Editing a nanobody against a CoA-binding protein

The target is a CoA-binding protein from Lentisphaerota: MNAGKNSNIVVLGASNKPEKYSYMAVDMLKSHGFNVIPVHPSGISVCNLDTKRSLLEINASIDTLSIYVNSSLSSRESEAILKLNPRRIIFNPGTENPSLENICSQKGIEVIHACTLVLLRTSSF

The starting nanobody, numbered sequentially along its chain: QVQLQQSGGGLVQAGGSLRLSCAASGRTFRIIFMGWFRQAPGKEREFVGGIDGTSGTTTYADSVRGRFTISRDDAKATVYLQMNSLKPEDTAVYYCATIQLVEDDDYVDYKEIWGQGTQVTVSS

Computed backbone of the complex, before any changes:
């Protein structure tokens, strides 16, 4: 199910470097009118947005969590991801985590394997 | 560094067929997507079709669906575009492209690599 306008979108592993796909995802999500929350332990601003250092700093209801970290890191974050309880979670290519995906599905979180940028470019986000 | 080498273009009459090849060399990265784009004179580059590197699922632009087929040979790191029932409107420079997985520590990113382009000309 697509995200509605003004939805809160979290990007886990958001880079502040413009050439990185995770930066481009934040930028494109922002340009599409979503409320974007970049997450990176550095805390460095992304696309003039305040970056959270941890998922645990987020107190808003989250429609979508987009993953740009490998399975090792997302496994370490699994409790925080479940506490965040997004409506859906997008595993971008190369971020697949079968154990986490199964747990998310069992909790009613919609699991999507897709490129976030492709979803946005094709109006399927 | 990965390079993409294209081959198989040329001149063909309408209704004819061509097979384009795109071979990756210097493979040190996981290829997650391979696809074909084309650019006709005076027009923007447009997507033709592609194949997901993990699932093998193929996707095609509406304008070529049913006429073009994408396949790959993983042993040769090569993707093919079989173009059948060619029309003059298919005349373009065809580019192959890959998206390759790049990891920096625990963070995932991607790199786009483009082939040199192959001219396809379909005469009426």
């Amino acid at each position: 199910m697509n995200a509605g306008k003004n939805s809160n979108i979290v990007v886990l592993g958001a880079s502040n470097k413009p050439e990185k796909y995770s930066y481009m995802a934040v930028d494109m999500l922002k340009s599409h009118g979503f409320n974007v929350i970049p997450v990176h332990p550095s805390g460095i601003s992304v696309c003039n947005l305040d970056t959270k250092r941890s998922l645990l700093e987020i107190n808003a209801s989250i429609d979508t969590l987009s993953i740009y970290v490998n399975s090792s890191l997302s496994s370490r974050e699994s409790e925080a991801i479940l506490k965040l309880n997004p409506r859906r979670i997008i595993f971008n290519p190369g971020t697949e985590n079968p154990s986490l995906e199964n747990i998310c599905s069992q909790k009613g979180i919609e699991v999507i394997h897709a490129c976030t940028l492709v979803l946005l470019r094709t109006s399927s986000f | 560094q990965v390079q993409l080498q294209q081959s198989g273009g040329g001149l063909v009459q309408a209704g004819g067929s061509l097979r384009l090849s795109c071979a990756a060399s210097g493979r040190t990265f996981r290829i997650i997507f391979m696809g074909w784009f084309r650019q006709a004179p005076g027009k923007e580059r447009e997507f033709v079709g592609g194949i997901d590197g993990t699932s093998g699922t193929t996707t095609y632009a509406d304008s070529v669906r049913g006429r073009f087929t994408i396949s790959r040979d993983d042993a040769k790191a090569t993707v093919y575009l079989q173009m059948n029932s060619l029309k003059p409107e298919d005349t373009a420079v065809y580019y192959c492209a890959t998206i390759q997985l790049v990891e920096d520590d625990d963070y995932v990113d991607y790199k786009e690599i483009w082939g040199q382009g192959t001219q396809v000309t379909v005469s009426s």

Nothing here was measured; all structures and binding effects are computed predictions.

How is the nanobody edit Tyr107→Ala predicted to fare against the starting design, the first running best? It fares worse. In the binder's CDR3 loop, Tyr107 rests against the target's Gly13, His40, Val69 and Leu73, whereas alanine only grazes target Tyr68. A methyl group probably cannot fill the space the ring occupied.

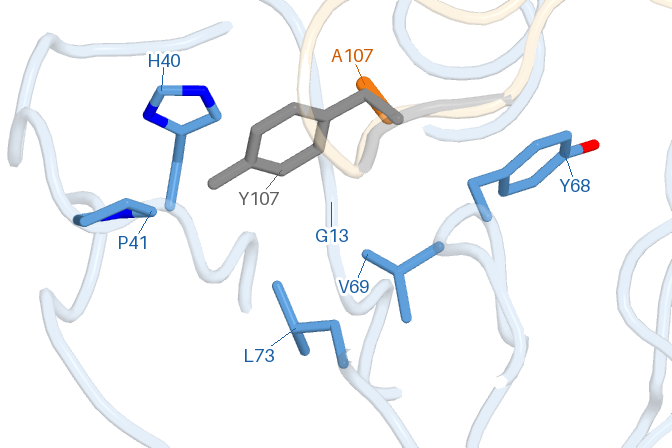
Tyr107→Ala near target Gly13, His40, Val69 and Leu73, with the old side chain gray, the new one orange and target residues blue. The close-ups each come from a single predicted structure, whose polar contacts are dashed; the discussion ignores those that don't recur across predictions.

With Asp105→Ser and Tyr110→Met, both in CDR3, is predicted binding stronger or weaker? Much weaker. Methionine keeps the tyrosine's packing against target Tyr21, Tyr68 and Pro93 but lacks its hydrogen bond to the Pro93 backbone. Ser105 gains a backbone hydrogen bond with target Asn70, while binder Glu103 loses its bond to that residue and binder Asp106 loses its salt bridge to target Arg76. New binder contacts with target Val118, Arg121 and Thr122 do not compensate. The missing hydroxyl is a plausible cause, though the edits are not tested separately.

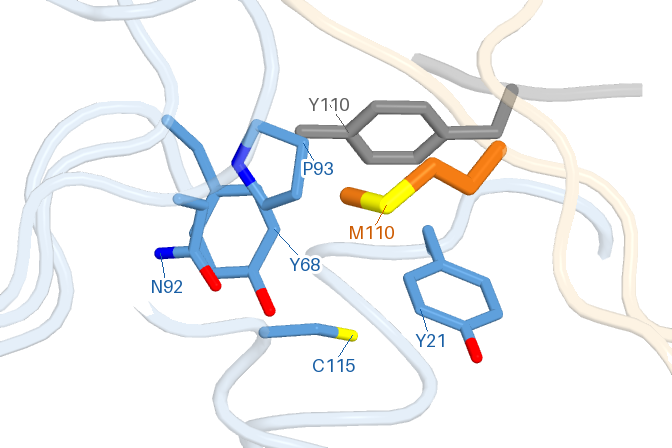
Tyr110→Met beside target Tyr21, Tyr68 and Pro93.

Is a variant with Ile99→Phe and Tyr110→Arg in CDR3 expected to keep, gain or lose binding? It is likely to lose a great deal, and no reliable bound arrangement emerges. Ile99 only brushes target Tyr21, while Tyr110 both packs and hydrogen-bonds. A flexible, charged arginine may suit the target's rings poorly, or phenylalanine may crowd the loop.

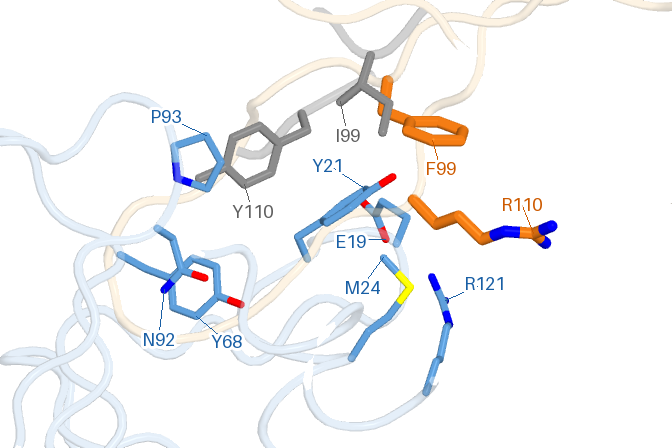
Tyr110→Arg and Ile99→Phe, laid onto the earlier design's pose, near target Tyr21, Tyr68 and Pro93.

How does the CDR3 pair Val108→Leu and Asp109→Trp compare with the running best in the predictions? It fares far worse, with no trustworthy placement on the target. Val108 shares a backbone hydrogen bond with target Tyr68 and nestles against Tyr68, Val69, Asn70 and Thr95. Binder Asp109 forms a salt bridge with target Lys20 and a hydrogen bond to the Tyr21 backbone. Tryptophan cannot supply that charge and leucine branches differently, so either could be responsible.

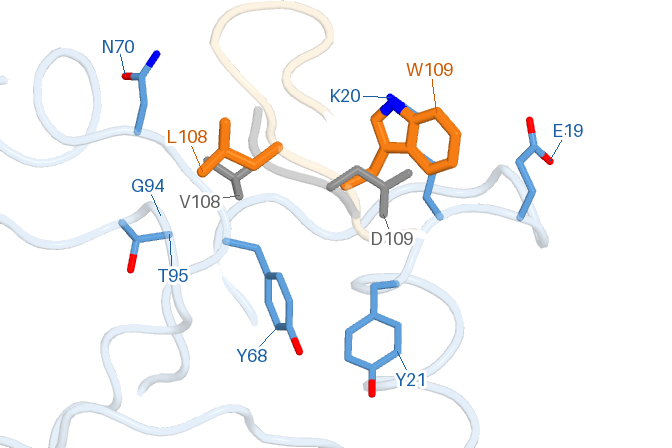
Val108→Leu and Asp109→Trp among target Lys20, Tyr21, Tyr68 and Asn70.

Stronger or weaker: which describes the computed binding after Asp106→Ser and Asp109→Gly? Weaker, by a wide margin, and the bound position is uncertain. Asp106 hydrogen-bonds to target Asn70, leans on Leu73 and pairs with Arg76. The edits remove two CDR3 salt bridges at once. Both variants lacking Asp109 fare badly, which suggests its pairing with target Lys20 matters without proving it.

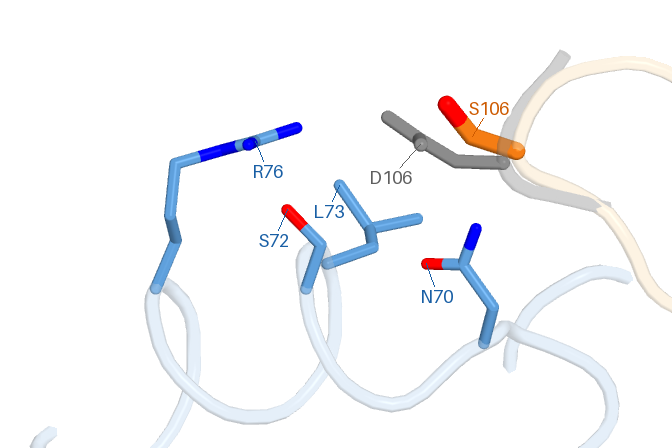
Asp106→Ser near target Asn70, Leu73 and Arg76.

Should Asp105→Lys with Tyr107→Asp be expected to keep, gain or lose binding? A large loss is likely, and the complex cannot be modelled with confidence. Asp105 hardly meets target Asn70, so the likelier cause is a short, charged side chain replacing the ring against target Val69 and Leu73. That agrees with the alanine result, although the charge reversal at binder position 105 may contribute.

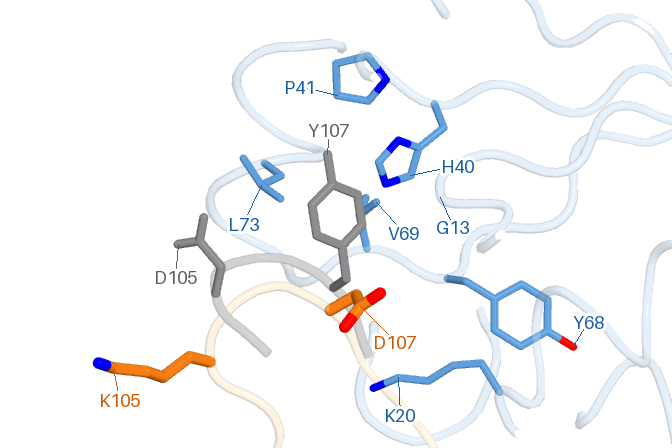
Tyr107→Asp and Asp105→Lys, with target Lys20, His40, Val69 and Leu73.

What do the predictions make of Leu101→Gln and Asp106→Leu in CDR3? The pair fares worse. Leu101 lies against target Gly94, which the more polar glutamine only skims. Leu106 keeps the backbone hydrogen bond to target Asn70 but none of the aspartate's side-chain contacts. Binder Asp104 gains a salt bridge to target Lys20, yet binder Val108 slips off target Tyr68 and Val69, and binder Glu103 releases target Asn70. The loop appears to settle less snugly.

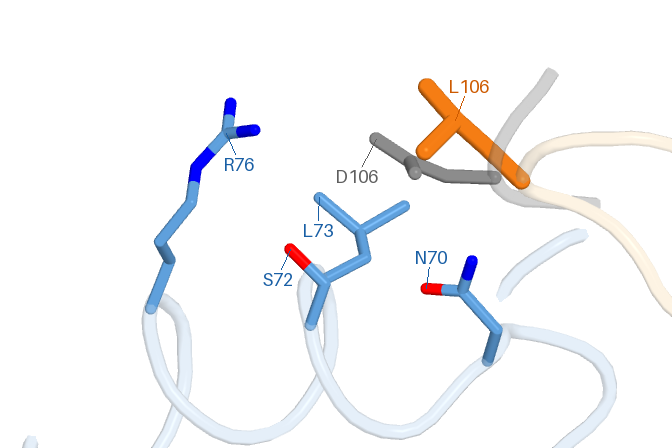
Asp106→Leu beside target Asn70, Leu73 and Arg76.

Do Asp52→Val in CDR2 and Asp106→Gly in CDR3 make predicted binding stronger or weaker? Stronger, and this variant becomes the running best. Asp52 has no lasting contact, whereas valine sets a nonpolar surface against target His113. Gly106 retains the backbone hydrogen bond to target Asn70, so the Arg76 salt bridge looks dispensable in this combination. Binder Phe33 also gains packing on target Pro93, and framework Phe47 on target Val118 and Thr122. The broader contact may explain the gain, but neither edit can claim it alone.

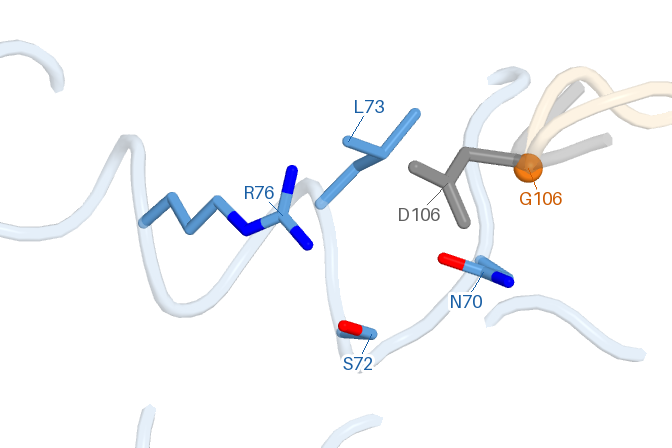
Asp106→Gly near target Asn70, Leu73 and Arg76.

Is Gly53→Trp, in CDR2, predicted to keep, gain or lose binding? It is likely to lose binding. Neither residue makes steady contact with the target, but binder Phe33, Phe47 and Val52 come away from target Pro93, Val118 and His113, respectively. The bulky ring may disturb a loop shape that glycine permits.

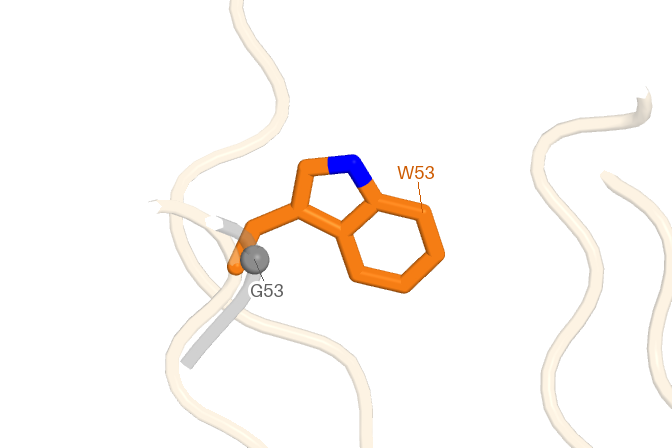
Gly53→Trp, with the old binder laid onto the new pose and no target residue close enough to draw.

How does Ser55→Glu, also in CDR2, fare in the predictions? Worse than the running best. Serine sits against target His113, while glutamate scarcely reaches it. Binder Val52 trades target His113 for Pro93, binder Phe33 leaves Pro93, and binder Thr54 loses its hydrogen bond to target Glu96. A longer, negative side chain may fit badly in a loop that approaches a target glutamate.

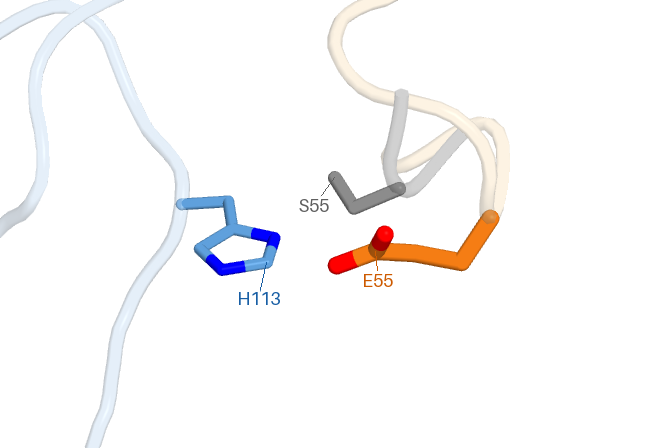
Ser55→Glu beside target His113.

For Phe33→Tyr in CDR1 with Thr57→Ser in CDR2, is modelled binding stronger or weaker? Stronger, and both edits are carried forward. Phe33 contacts target Pro93 and Val118; tyrosine contacts Pro93 and Cys115. Binder position 57 makes only glancing contact with target His113 either way. The tyrosine's longer reach is a plausible explanation, though the serine's share is unknown.

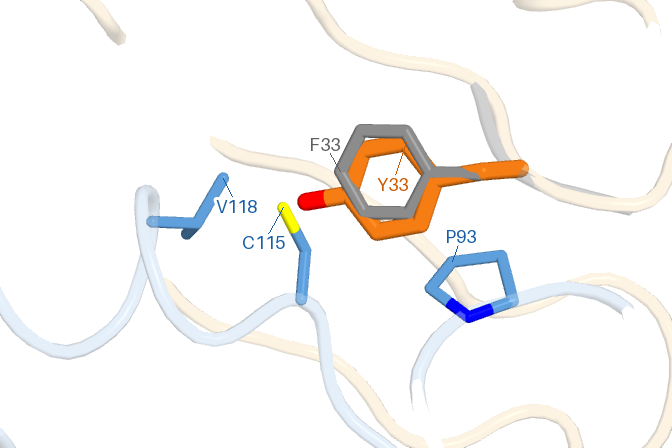
Phe33→Tyr with target Pro93, Cys115 and Val118.

Are Ser57→Pro and Tyr107→Arg expected to keep, gain or lose binding? They are likely to lose it heavily. Arg107 hydrogen-bonds to target His40 and packs against His40 and Pro41, but gives up the tyrosine's contacts with Gly13, Val69 and Leu73. Once more, this site seems to prefer a broad ring. Pro57 remains at the fringe of target His113, yet it may distort CDR2: binder Val52 and Thr54 lose target His113 and Glu96, and binder Tyr33 loses target Pro93.

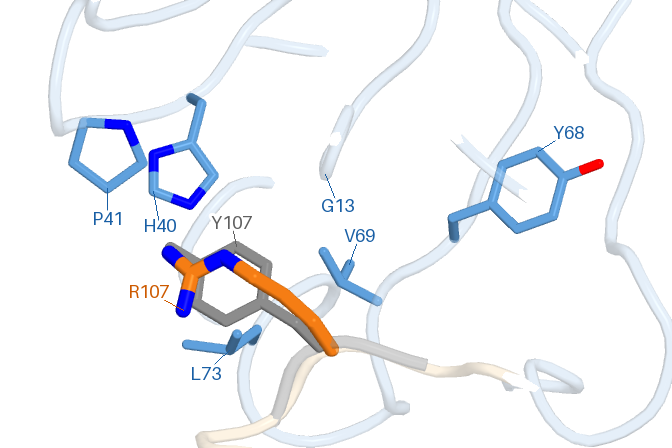
Tyr107→Arg among target Gly13, His40, Pro41, Val69 and Leu73.

How is Ile99→Leu, at the base of CDR3, predicted to fare? It fares better and becomes the running best. Isoleucine here packs against target Pro93, while leucine lies against target Tyr21. Moving the branch one carbon outward probably gives a better fit to that aromatic ring at the same size. Since this edit is made alone, the gain belongs to it.

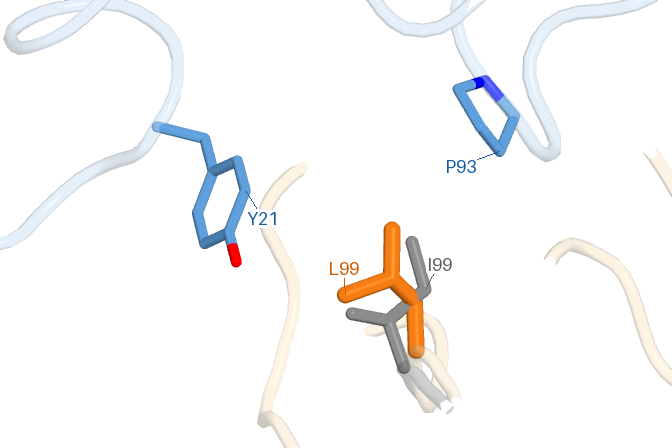
Ile99→Leu with target Tyr21 and Pro93.

Does Ile32→Val in CDR1 give stronger or weaker predicted binding? Neither; it is about equal, and Ile32 stays. Valine keeps the contact with target Pro93 and adds Gly94, while binder Val52 loses target His113. These small changes may cancel out.

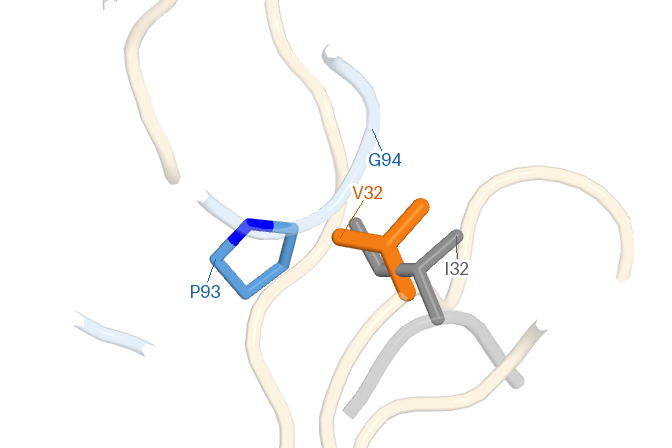
Ile32→Val beside target Pro93 and Gly94.

With Gly106→Met and Tyr110→Ile, is the binder expected to keep, gain or lose binding? It is likely to lose much of it, and no dependable pose is found. Gly106 bonds to target Asn70 through its backbone, and methionine adds bulk there. Isoleucine lacks both the ring that binder Tyr110 lays against target Tyr21 and Pro93 and the hydroxyl that can bond to the Pro93 backbone. Every replacement of Tyr110 fares badly, though always alongside another edit.

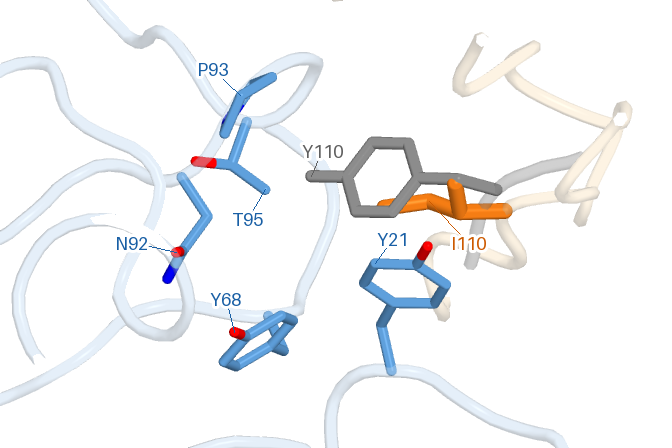
Tyr110→Ile near target Tyr21, Tyr68 and Pro93.

How do Asp105→Gly and Val108→Ile compare with the running best in the predictions? They fare about equally and are not kept. Binder position 105 only grazes target Leu73, before and after. Ile108 preserves valine's backbone hydrogen bond to target Tyr68 and its packing against Tyr68, Val69, Asn70 and Thr95, perhaps because both residues branch next to the backbone.

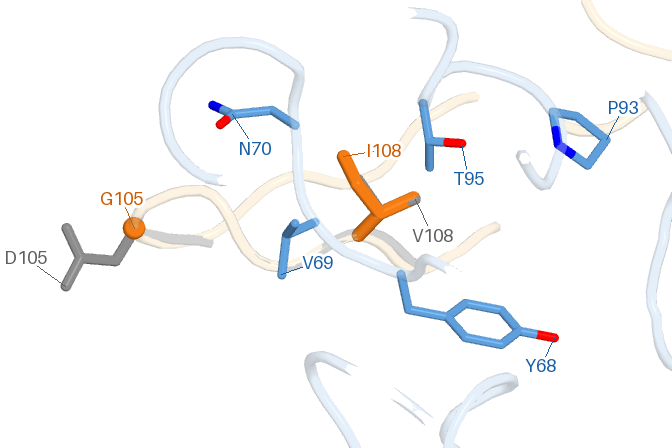
Val108→Ile and Asp105→Gly, with target Tyr68, Val69, Asn70 and Thr95.

The overall best design carries Phe33→Tyr, Asp52→Val, Thr57→Ser, Ile99→Leu and Asp106→Gly. It is predicted to bind far better than the start, with a confidently modelled interface.

Its sequence is: QVQLQQSGGGLVQAGGSLRLSCAASGRTFRIIYMGWFRQAPGKEREFVGGIVGTSGSTTYADSVRGRFTISRDDAKATVYLQMNSLKPEDTAVYYCATLQLVEDDGYVDYKEIWGQGTQVTVSS

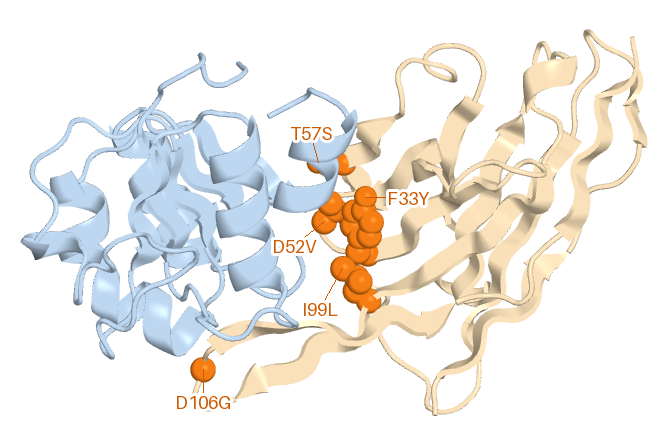
The whole final complex, with the target pale blue, the binder pale orange and side chains that differ from the start as orange spheres.

The predictions favor a binder anchored by CDR3 positions 107 to 110. They favor tyrosine at 107 against target His40, Val69 and Leu73, valine or isoleucine at 108 along target Tyr68, aspartate at 109 for target Lys20, and tyrosine at 110 for target Tyr21 and Pro93. The evidence for 109 and 110 comes only from paired edits. Leucine at binder position 99 suits target Tyr21, and glycine at 106 suffices for the backbone bond to target Asn70.

Beyond CDR3, the favored design spreads mostly nonpolar contact over target Pro93, His113, Cys115, Val118 and Thr122, using isoleucine or valine at binder position 32, tyrosine at 33, phenylalanine at 47 and valine at 52. The predictions disfavor small or charged residues at binder position 107, tryptophan at 53 and glutamate at 55 and, less certainly, replacing Asp109 or Tyr110 or putting proline at 57.